The target is mandelate racemase from Paenibacillus.

Target sequence: MSMPHPVDTELDLNHSRIRDSSIRSIELFQLDRLAYQTIQGAAAAQDRTACLLKISSSGVNGWGLCALPVREPQFDFIKWTSVFGKLKGTSVADAIHFVHEHHSDWGLERYTAGKASLMDLASQYEGGRFFSRQSEVCNGLERSYLIDHSDRYFSFL

Starting antibody Fv, with each chain numbered sequentially: VH: QVQLQQSGPRLVRPSQTLSLTCAISGDSISSSDSSLSWIRQSPSRGLEWLGRTYLNPTGINEYAVSVKSRITVNPDTSRNQFTLQLNSVTPEDTALYYCARRDYHGQGERSYYWGQGTLVTVSS VL: QSALTQPASVSGSPGQSITISCTGTSSEVGNGYKVTWYQQHPDKAPKVLLYTVSERPSGVSSRFSGSKSGNTASLTISGLQAEDQADYHCSSYSGSTGSVFGGGTKLTVL

Modelled complex:
């Protein structure tokens, strides 16, 4: 009898596509105000600078959003987001486990974006839908739009 | 290689609509990694960005505040081209008009392509 | 609507280095990396020399370099050559104002 999975999820991590599909690319967008409102809705608060995380595998994308600590005097977008590079080349299943193992190391915001993007990506292999309105909007936006509307952009392609 | 070829009238009467076309060869207009723009240039105002379009399903268009009420930029994927429509023109719209394409590649590399320019005169 | 400030003209002799400035607001220049530099010869379309402050597209000489300090971006041309005589423009992208250009700088090679 196996122990319950520590993550509260409906996904079957034994699904062959989740086990066998590897992460091909990772993109990080420090969104400007217009892009943030396009994704979150026109009335969305502007109190926090947001990072959009895009994780891609086998032609599908998973999206996650978090806040950036831009008010900290030593904040560097590339340095702060560089942890996500560890996910490139891993299977989707292994990446999900990796993010859970690094919950405390990454802090709440990086964990939140990493978990959300990987769960979004994995849900597409099961044929079920766990899409938020956010993910549907993001899938409708061109990469060129997102880059144009980001104050900072970083990628592992 | 990607090339942009412009066409359209060179003389337009005040109050009419200025329409210009930018045809793209060497690649598809519907690339998800491109942004498409119209820019004009005059001696009095220099370079002015007029608008930008993205071909994703949302149909997002962005226009300069100075022309927002009069401008439309439309892609035409079946002809691999995009157009500028500027309504209710005045002599102040006399300028050299350019179309431009910006492609995004991995690791932030970009490629830029410009049309040859079309001098449009607005006068009676 | 020129929101970016450039000098109207600069000059230099062959072999020298020259710098052209582009000053805007914090949202246009200071806080972002969305500054682009263009070279424009007479009767030609502008050509991108640098994007994101300092990055060169393929085929652009390393004699062109860019930097940013505070609200001012700078284009530096080293080893000045006769064919560098042209107009130079800067632009920036701001989510509140869209794309804006400087007034342009005429470079004369003496």
């Amino acid at each position: 009898m196996s122990m319950p999975h520590p993550v509260d999820t409906e996904l079957d991590l034994n699904h062959s596509r989740i086990r066998d599909s590897s992460i091909r690319s990772i993109e990080l967008f420090q969104l400007d105000r217009l892009a943030y409102q396009t994704i979150q809705g026109a009335a969305a608060a502007q109190d926090r600078t947001a990072c959009l995380l895009k994780i891609s595998s086998s032609g599908v994308n998973g999206w996650g959003l978090c806040a950036l600590p831009v008010r900290e005097p030593q904040f560097d977008f590339i340095k702060w987001t560089s942890v996500f590079g560890k996910l490139k080349g891993t299977s989707v299943a292994d990446a999900i486990h990796f993010v859970h193992e690094h919950h405390s190391d990454w802090g709440l915001e990086r964990y939140t974006a990493g978990k959300a993007s990987l769960m979004d990506l994995a849900s597409q292999y099961e044929g079920g839908r766990f899409f938020s309105r956010q993910s549907e909007v993001c899938n409708g936006l061109e990469r060129s739009y997102l880059i144009d509307h980001s104050d900072r952009y970083f990628s592992f392609l | 290689q990607v090339q942009l070829q412009q066409s359209g009238p060179r003389l337009v009467r005040p109050s009419q609509t200025l329409s210009l076309t930018c045809a793209i060869s060497g690649d598809s207009i519907s690339s998800s990694d491109s942004s498409l723009s119209w820019i004009r240039q005059s001696p009095s105002r220099g370079l002015e960005w007029l608008g930008r379009t993205y071909l994703n399903p949302t149909g997002i268009n962005e226009y300069a505040v100075s022309v927002k009420s009069r401008i439309t930029v439309n892609p035409d994927t079946s002809r691999n081209q995009f157009t500028l429509q500027l309504n209710s023109v005045t002599p102040e719209d006399t300028a050299l008009y350019y179309c431009a394409r910006r492609d995004y590649h991995g690791q932030g590399e970009r490629s830029y392509y410009w049309g040859q320019g079309t001098l449009v005169t607005v006068s009676s | 609507q020129s929101a970016l400030t450039q000098p109207a003209s600069v000059s230099g002799s062959p072999g020298q280095s020259i710098t052209i400035s582009c000053t805007g607001t914090s949202s246009e220049v200071g806080n972002g990396y969305k500054v682009t530099w263009y070279q424009q010869h007479p009767d030609k379309a502008p050509k991108v020399l640098l994007y994101t402050v300092s990055e060169r597209p393929s085929g652009v000489s390393s004699r062109f370099s860019g930097s940013k300090s505070g609200n001012t971006a700078s284009l530096t041309i080293s080893g000045l050559q006769a064919e560098d005589q042209a107009d130079y423009h800067c632009s920036s992208y701001s989510g509140s104002t869209g794309s804006v250009f400087g007034g342009g700088t005429k470079l004369t090679v003496l």

All structures and binding effects here are model predictions, and experiments might show otherwise.

## Mutant 1: heavy D33N

For heavy D33N, the prediction is that binding goes down. Heavy Asp33, in CDR-H1, forms a salt bridge with target Arg143, whereas asparagine only grazes target Arg143 and Ser144. The two side chains are similar in size, so the lost negative charge is the likely cause. A new salt bridge between light Lys34 and target Asp151 does not make up the difference, and the starting design is kept.

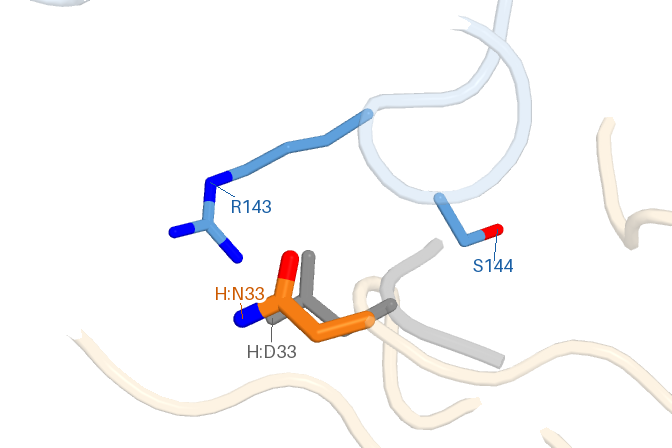
Heavy D33N beside target Arg143 and Ser144, with the old side chain in gray, the new one in orange and target residues in blue. In every panel, a dashed line is a polar contact in that particular model; the description keeps to bonds found in a majority of the models.

## Mutant 2: heavy Y104W

Heavy Y104W leaves the antibody a weaker predicted binder. In CDR-H3, heavy Tyr104 lies against target Ser144, Ile147 and Asp148 and hydrogen-bonds to that aspartate. Tryptophan retains only the contact with target Ile147, although heavy Thr58 gains a hydrogen bond to the backbone of target Gly140. The larger ring may fit this helical surface poorly, and the substitution is dropped.

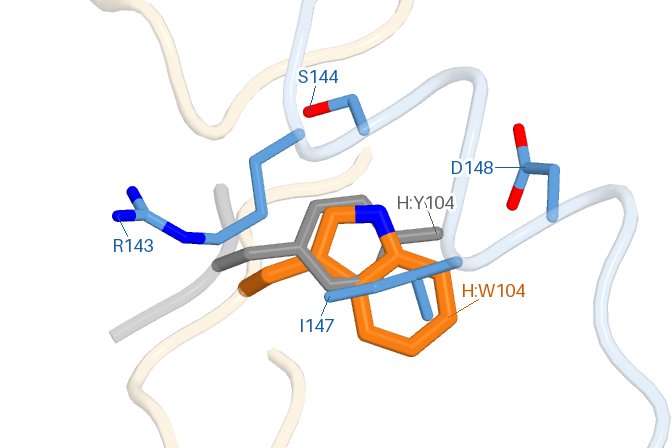
Heavy Y104W with target Arg143, Ser144, Ile147 and Asp148.

## Mutant 3: heavy L55Q/G106L

Here heavy L55Q/G106L raises predicted binding. Heavy Leu55, in CDR-H2, has only marginal contact with target Glu142, while the glutamine replacing it hydrogen-bonds to that residue through its own backbone. Heavy position 106, in CDR-H3, just reaches target Arg143 and Leu157 as either glycine or leucine. The new bond is a plausible contributor, but the two substitutions arrive together and neither can be credited alone. Both are carried forward in the best design so far.

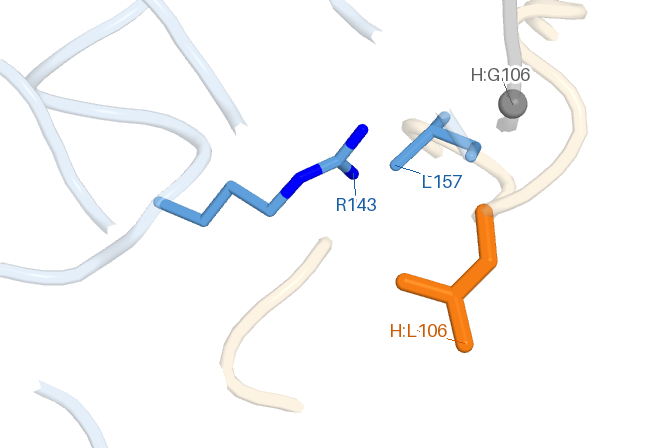
Heavy G106L with target Arg143 and Leu157.

## Mutant 4: light K34G

The computed result for light K34G is that binding is down. Light Lys34, in CDR-L1, rests against target Asp148 and Ser150 and hydrogen-bonds to the backbone of both. Glycine makes no lasting contact, and new packing between heavy Leu106 and target Leu157 does not compensate. Lysine probably suits the site because its long side chain can bring an amino group to backbone carbonyls, and it is retained.

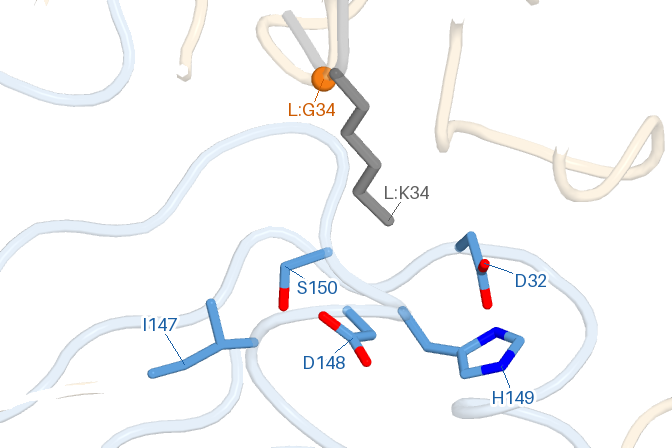
Light K34G with target Asp32, Ile147, Asp148, His149 and Ser150.

## Mutant 5: light K34I

Light K34I is predicted to leave the antibody a far weaker binder. Isoleucine is branched and nonpolar, and its side chain cannot reproduce the lysine's hydrogen bonds to target Asp148 and Ser150. The mutant cannot be placed reliably on the target, however, so contacts cannot explain why it fares worse than glycine. The best design so far is unchanged.

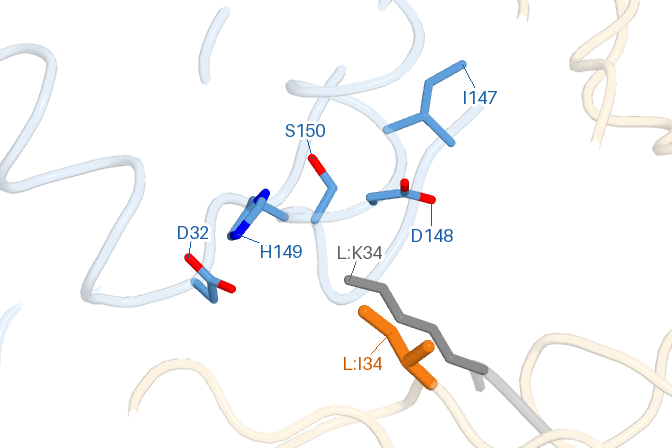
Light K34I with target Asp32, Ile147, Asp148, His149 and Ser150.

## Mutant 6: heavy Y54F

Here heavy Y54F lowers modelled binding. Heavy Tyr54, in CDR-H2, sits against target Glu142, Ser144, Tyr145 and Asp148 and hydrogen-bonds to the last of these. Phenylalanine preserves the packing but loses the bond, while heavy Leu106 gains contact with target Leu157. Because only a hydroxyl is removed, the result suggests that its bond to the target carboxylate matters in its own right. Tyrosine stays.

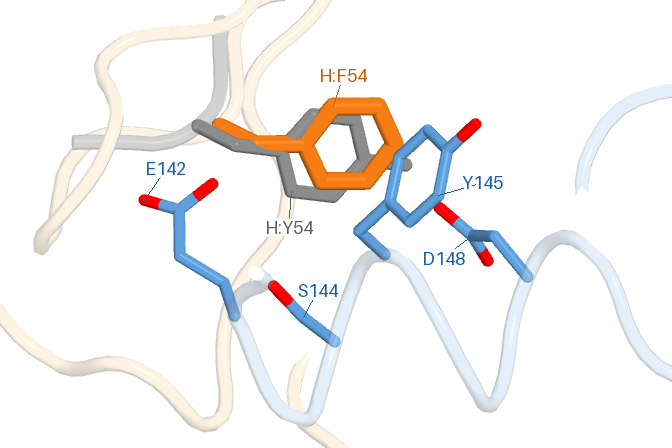
Heavy Y54F with target Glu142, Ser144, Tyr145 and Asp148.

## Mutant 7: heavy N56G

For heavy N56G, the prediction is that binding goes up. This CDR-H2 position hydrogen-bonds to target Glu142 through its backbone both before and after the substitution. The gains lie further along the loop: heavy Thr58 bonds to the backbone of target Gly140 through both its own backbone and its side chain, and heavy Ile60 settles against target Leu141. Glycine may give the loop the freedom to lie closer to the target. This mutant becomes the best design so far.

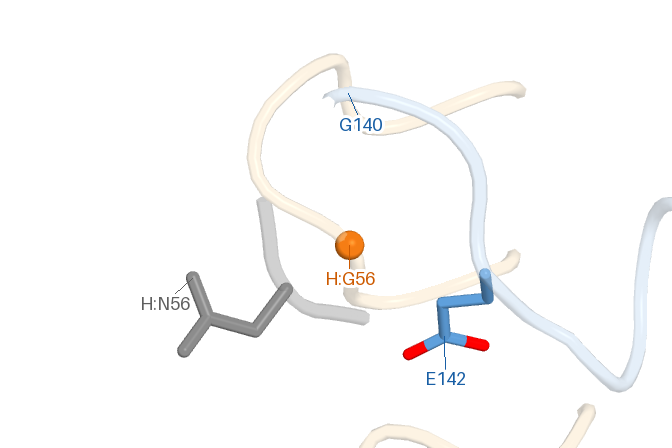
Heavy N56G with target Gly140 and Glu142.

## Mutant 8: heavy S31H

Heavy S31H leaves the antibody about as good a binder in the model. Heavy Ser31, in CDR-H1, only brushes target Glu142, and histidine has no persistent contact, so the position appears peripheral. Heavy Leu106 gains packing against target Leu157 without evident benefit. The substitution is not carried forward.

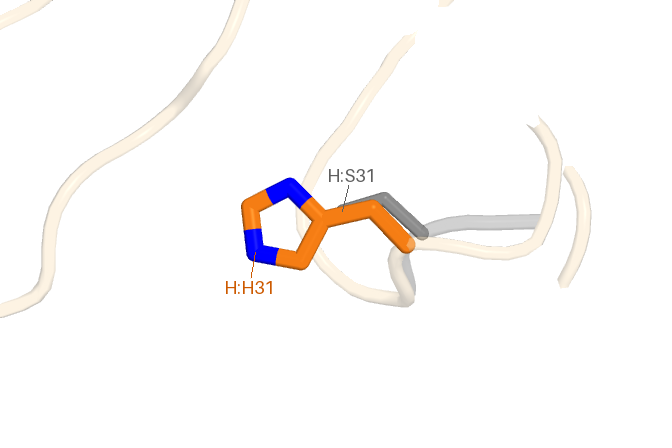
Heavy S31H, with no target residue near enough to be drawn.

## Mutant 9: heavy S32D/Y54V

Here heavy S32D/Y54V sharply lowers predicted binding. In CDR-H1, heavy Ser32 skims target Glu142, Arg143 and Ser144, and the aspartate replacing it adds backbone hydrogen bonds to target Ser144. Valine at heavy position 54 keeps only the contact with target Glu142, giving up the tyrosine's hydrogen bond and its packing against target Ser144, Tyr145 and Asp148.

Heavy Thr58 and Ile60 also lose their hold on target Gly140 and Leu141. A new salt bridge from heavy Arg52 to target Asp148 and packing of light Lys34 against target Ser150 do not offset this. Loss of the tyrosine is a likely cause, given heavy Y54F, but the effect of heavy S32D is not isolated. Neither substitution is kept.

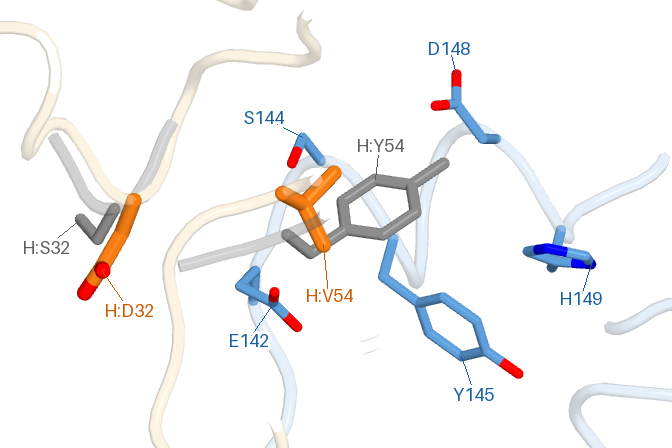
Heavy S32D/Y54V with target Glu142, Ser144, Tyr145, Asp148 and His149.

## Mutant 10: heavy Y104L

The computed result for heavy Y104L is that binding is essentially flat. Leucine lies against target Arg143 and Ile147, giving up the tyrosine's contacts with target Ser144 and Asp148, hydrogen bond included. A backbone hydrogen bond to target Ser144 passes from heavy Ser34 to heavy Asp33.

The bond from heavy Tyr104 therefore seems dispensable. Tryptophan loses the same contacts, so its poorer showing may reflect its bulk or its lack of packing against target Arg143. The best design so far keeps tyrosine.

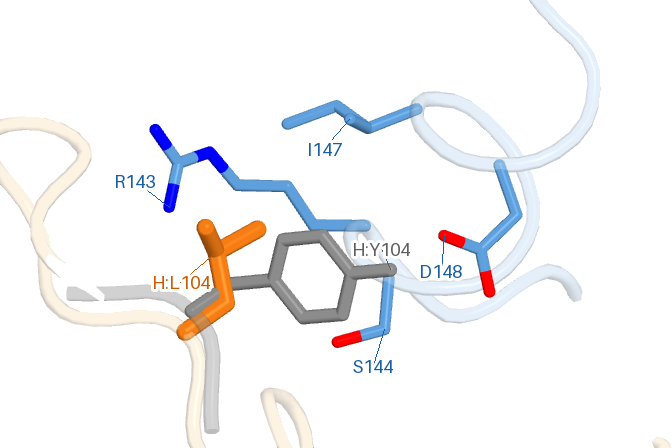
Heavy Y104L with target Arg143, Ser144, Ile147 and Asp148.

## Mutant 11: heavy G56T/light Y33R

Heavy G56T/light Y33R is expected to leave the antibody a weaker binder. Threonine at heavy position 56 loses the backbone hydrogen bond to target Glu142, perhaps because its branched side chain restricts the loop. In CDR-L1, light Tyr33 rests against target Arg152, and arginine trades that contact for a salt bridge with target Asp151. Either substitution or both could be responsible, and both are discarded.

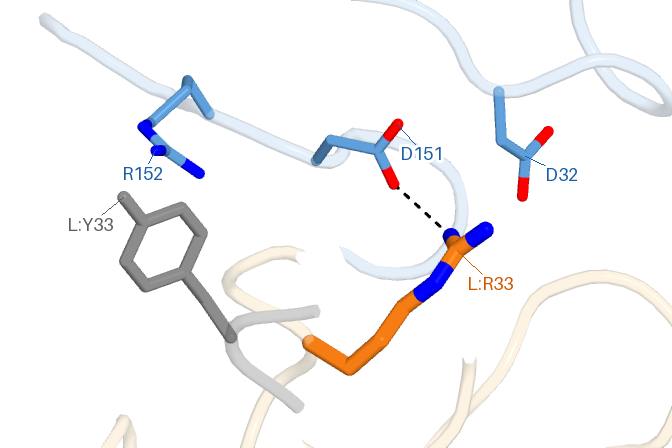
Light Y33R with target Asp32, Asp151 and Arg152.

## Mutant 12: heavy Y54R

Here heavy Y54R greatly lowers modelled binding. Arginine forms a salt bridge with target Asp148, but of the tyrosine's broad packing only the contact with target Tyr145 survives. The antibody shifts on the target, losing the backbone hydrogen bonds from heavy Ser34 to target Ser144 and from heavy Gly56 to target Glu142, along with the contact between heavy Pro57 and target Gly140. A complementary charge apparently cannot replace a flat ring that helps seat the neighbouring loops. Tyrosine is retained.

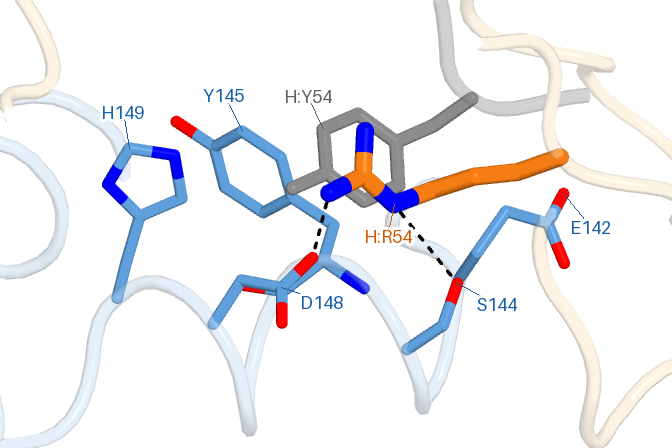
Heavy Y54R with target Glu142, Ser144, Tyr145, Asp148 and His149.

## Mutant 13: heavy R110D

For heavy R110D, the prediction is that binding goes up. Heavy Arg110, in CDR-H3, scarcely reaches target Ile147, and aspartate has no stable target contact. Elsewhere, heavy Leu106 gains packing against target Arg143 and Leu157, while heavy Gly56 loses its bond to target Glu142. The aspartate's own contacts do not explain the gain, which may arise indirectly from loop shape or overall charge. This mutant becomes the best design so far.

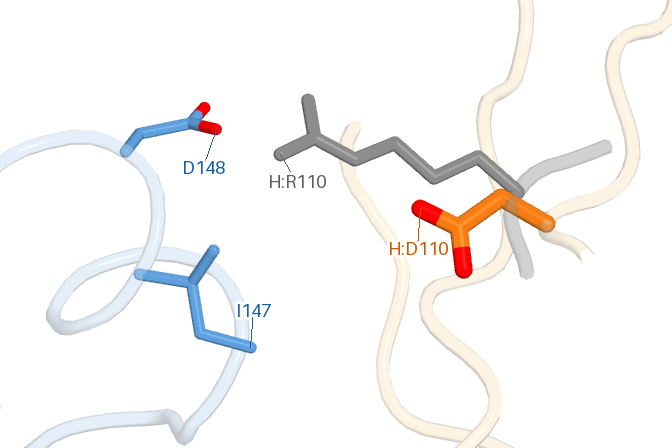
Heavy R110D with target Ile147 and Asp148.

## Mutant 14: heavy L106F

Heavy L106F leaves the antibody a roughly equal predicted binder. Heavy Leu106 lies against target Glu27, Arg143 and Leu157, and phenylalanine keeps these contacts while extending to target Ser25. Leucine seems already to cover the useful part of this patch, and it is kept.

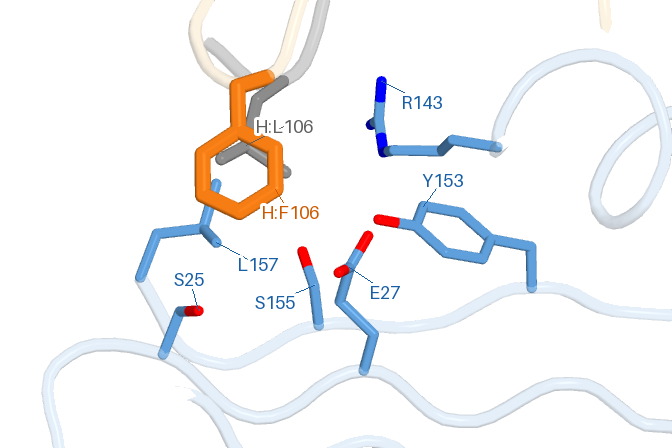
Heavy L106F with target Ser25, Glu27, Arg143, Tyr153, Ser155 and Leu157.

## The resulting design

The best design overall is mutant 13, which carries heavy L55Q/N56G/G106L/R110D and an unchanged light chain. It is predicted to bind far better than the starting design, and its interface is modelled with confidence.

Final sequence: VH: QVQLQQSGPRLVRPSQTLSLTCAISGDSISSSDSSLSWIRQSPSRGLEWLGRTYQGPTGINEYAVSVKSRITVNPDTSRNQFTLQLNSVTPEDTALYYCARRDYHLQGEDSYYWGQGTLVTVSS VL: QSALTQPASVSGSPGQSITISCTGTSSEVGNGYKVTWYQQHPDKAPKVLLYTVSERPSGVSSRFSGSKSGNTASLTISGLQAEDQADYHCSSYSGSTGSVFGGGTKLTVL

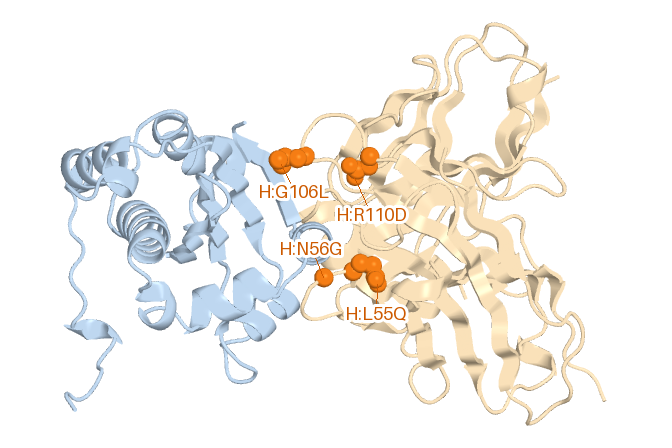
The whole final complex, with the target in pale blue, the antibody in pale orange and side chains that differ from the start as orange spheres.

## What the target favors

The predictions favor a binder that covers the largely helical stretch from target Gly140 to His149 and surrounds target Asp148. In the final design, that aspartate takes salt bridges from heavy Arg52 and Arg102 and hydrogen bonds from heavy Tyr54 and Tyr104. Beside it, heavy Glu62 and light Tyr93 hydrogen-bond to target His149, and heavy Ile60 lies against target Tyr145, although no mutant tests these three binder positions.

The clearest preferences are for tyrosine at heavy position 54, apparently for both ring and hydroxyl, and for lysine at light position 34. Aspartate is favored over asparagine at heavy position 33, although in the final model it lies against target Arg143 without the salt bridge and sits near the like charge of target Glu142. Heavy position 104 accepts tyrosine or leucine, and heavy position 106 accepts leucine or phenylalanine, consistent with packing roles. Glycine at heavy position 56 and aspartate at heavy position 110 are also favored, probably because they help nearby residues meet the target.

The predictions argue against replacing heavy Tyr54, enlarging heavy position 104 to tryptophan, or putting glycine or isoleucine at light position 34. They also discourage trading aromatic packing for a salt bridge, since each mutant that does so is expected to bind more weakly.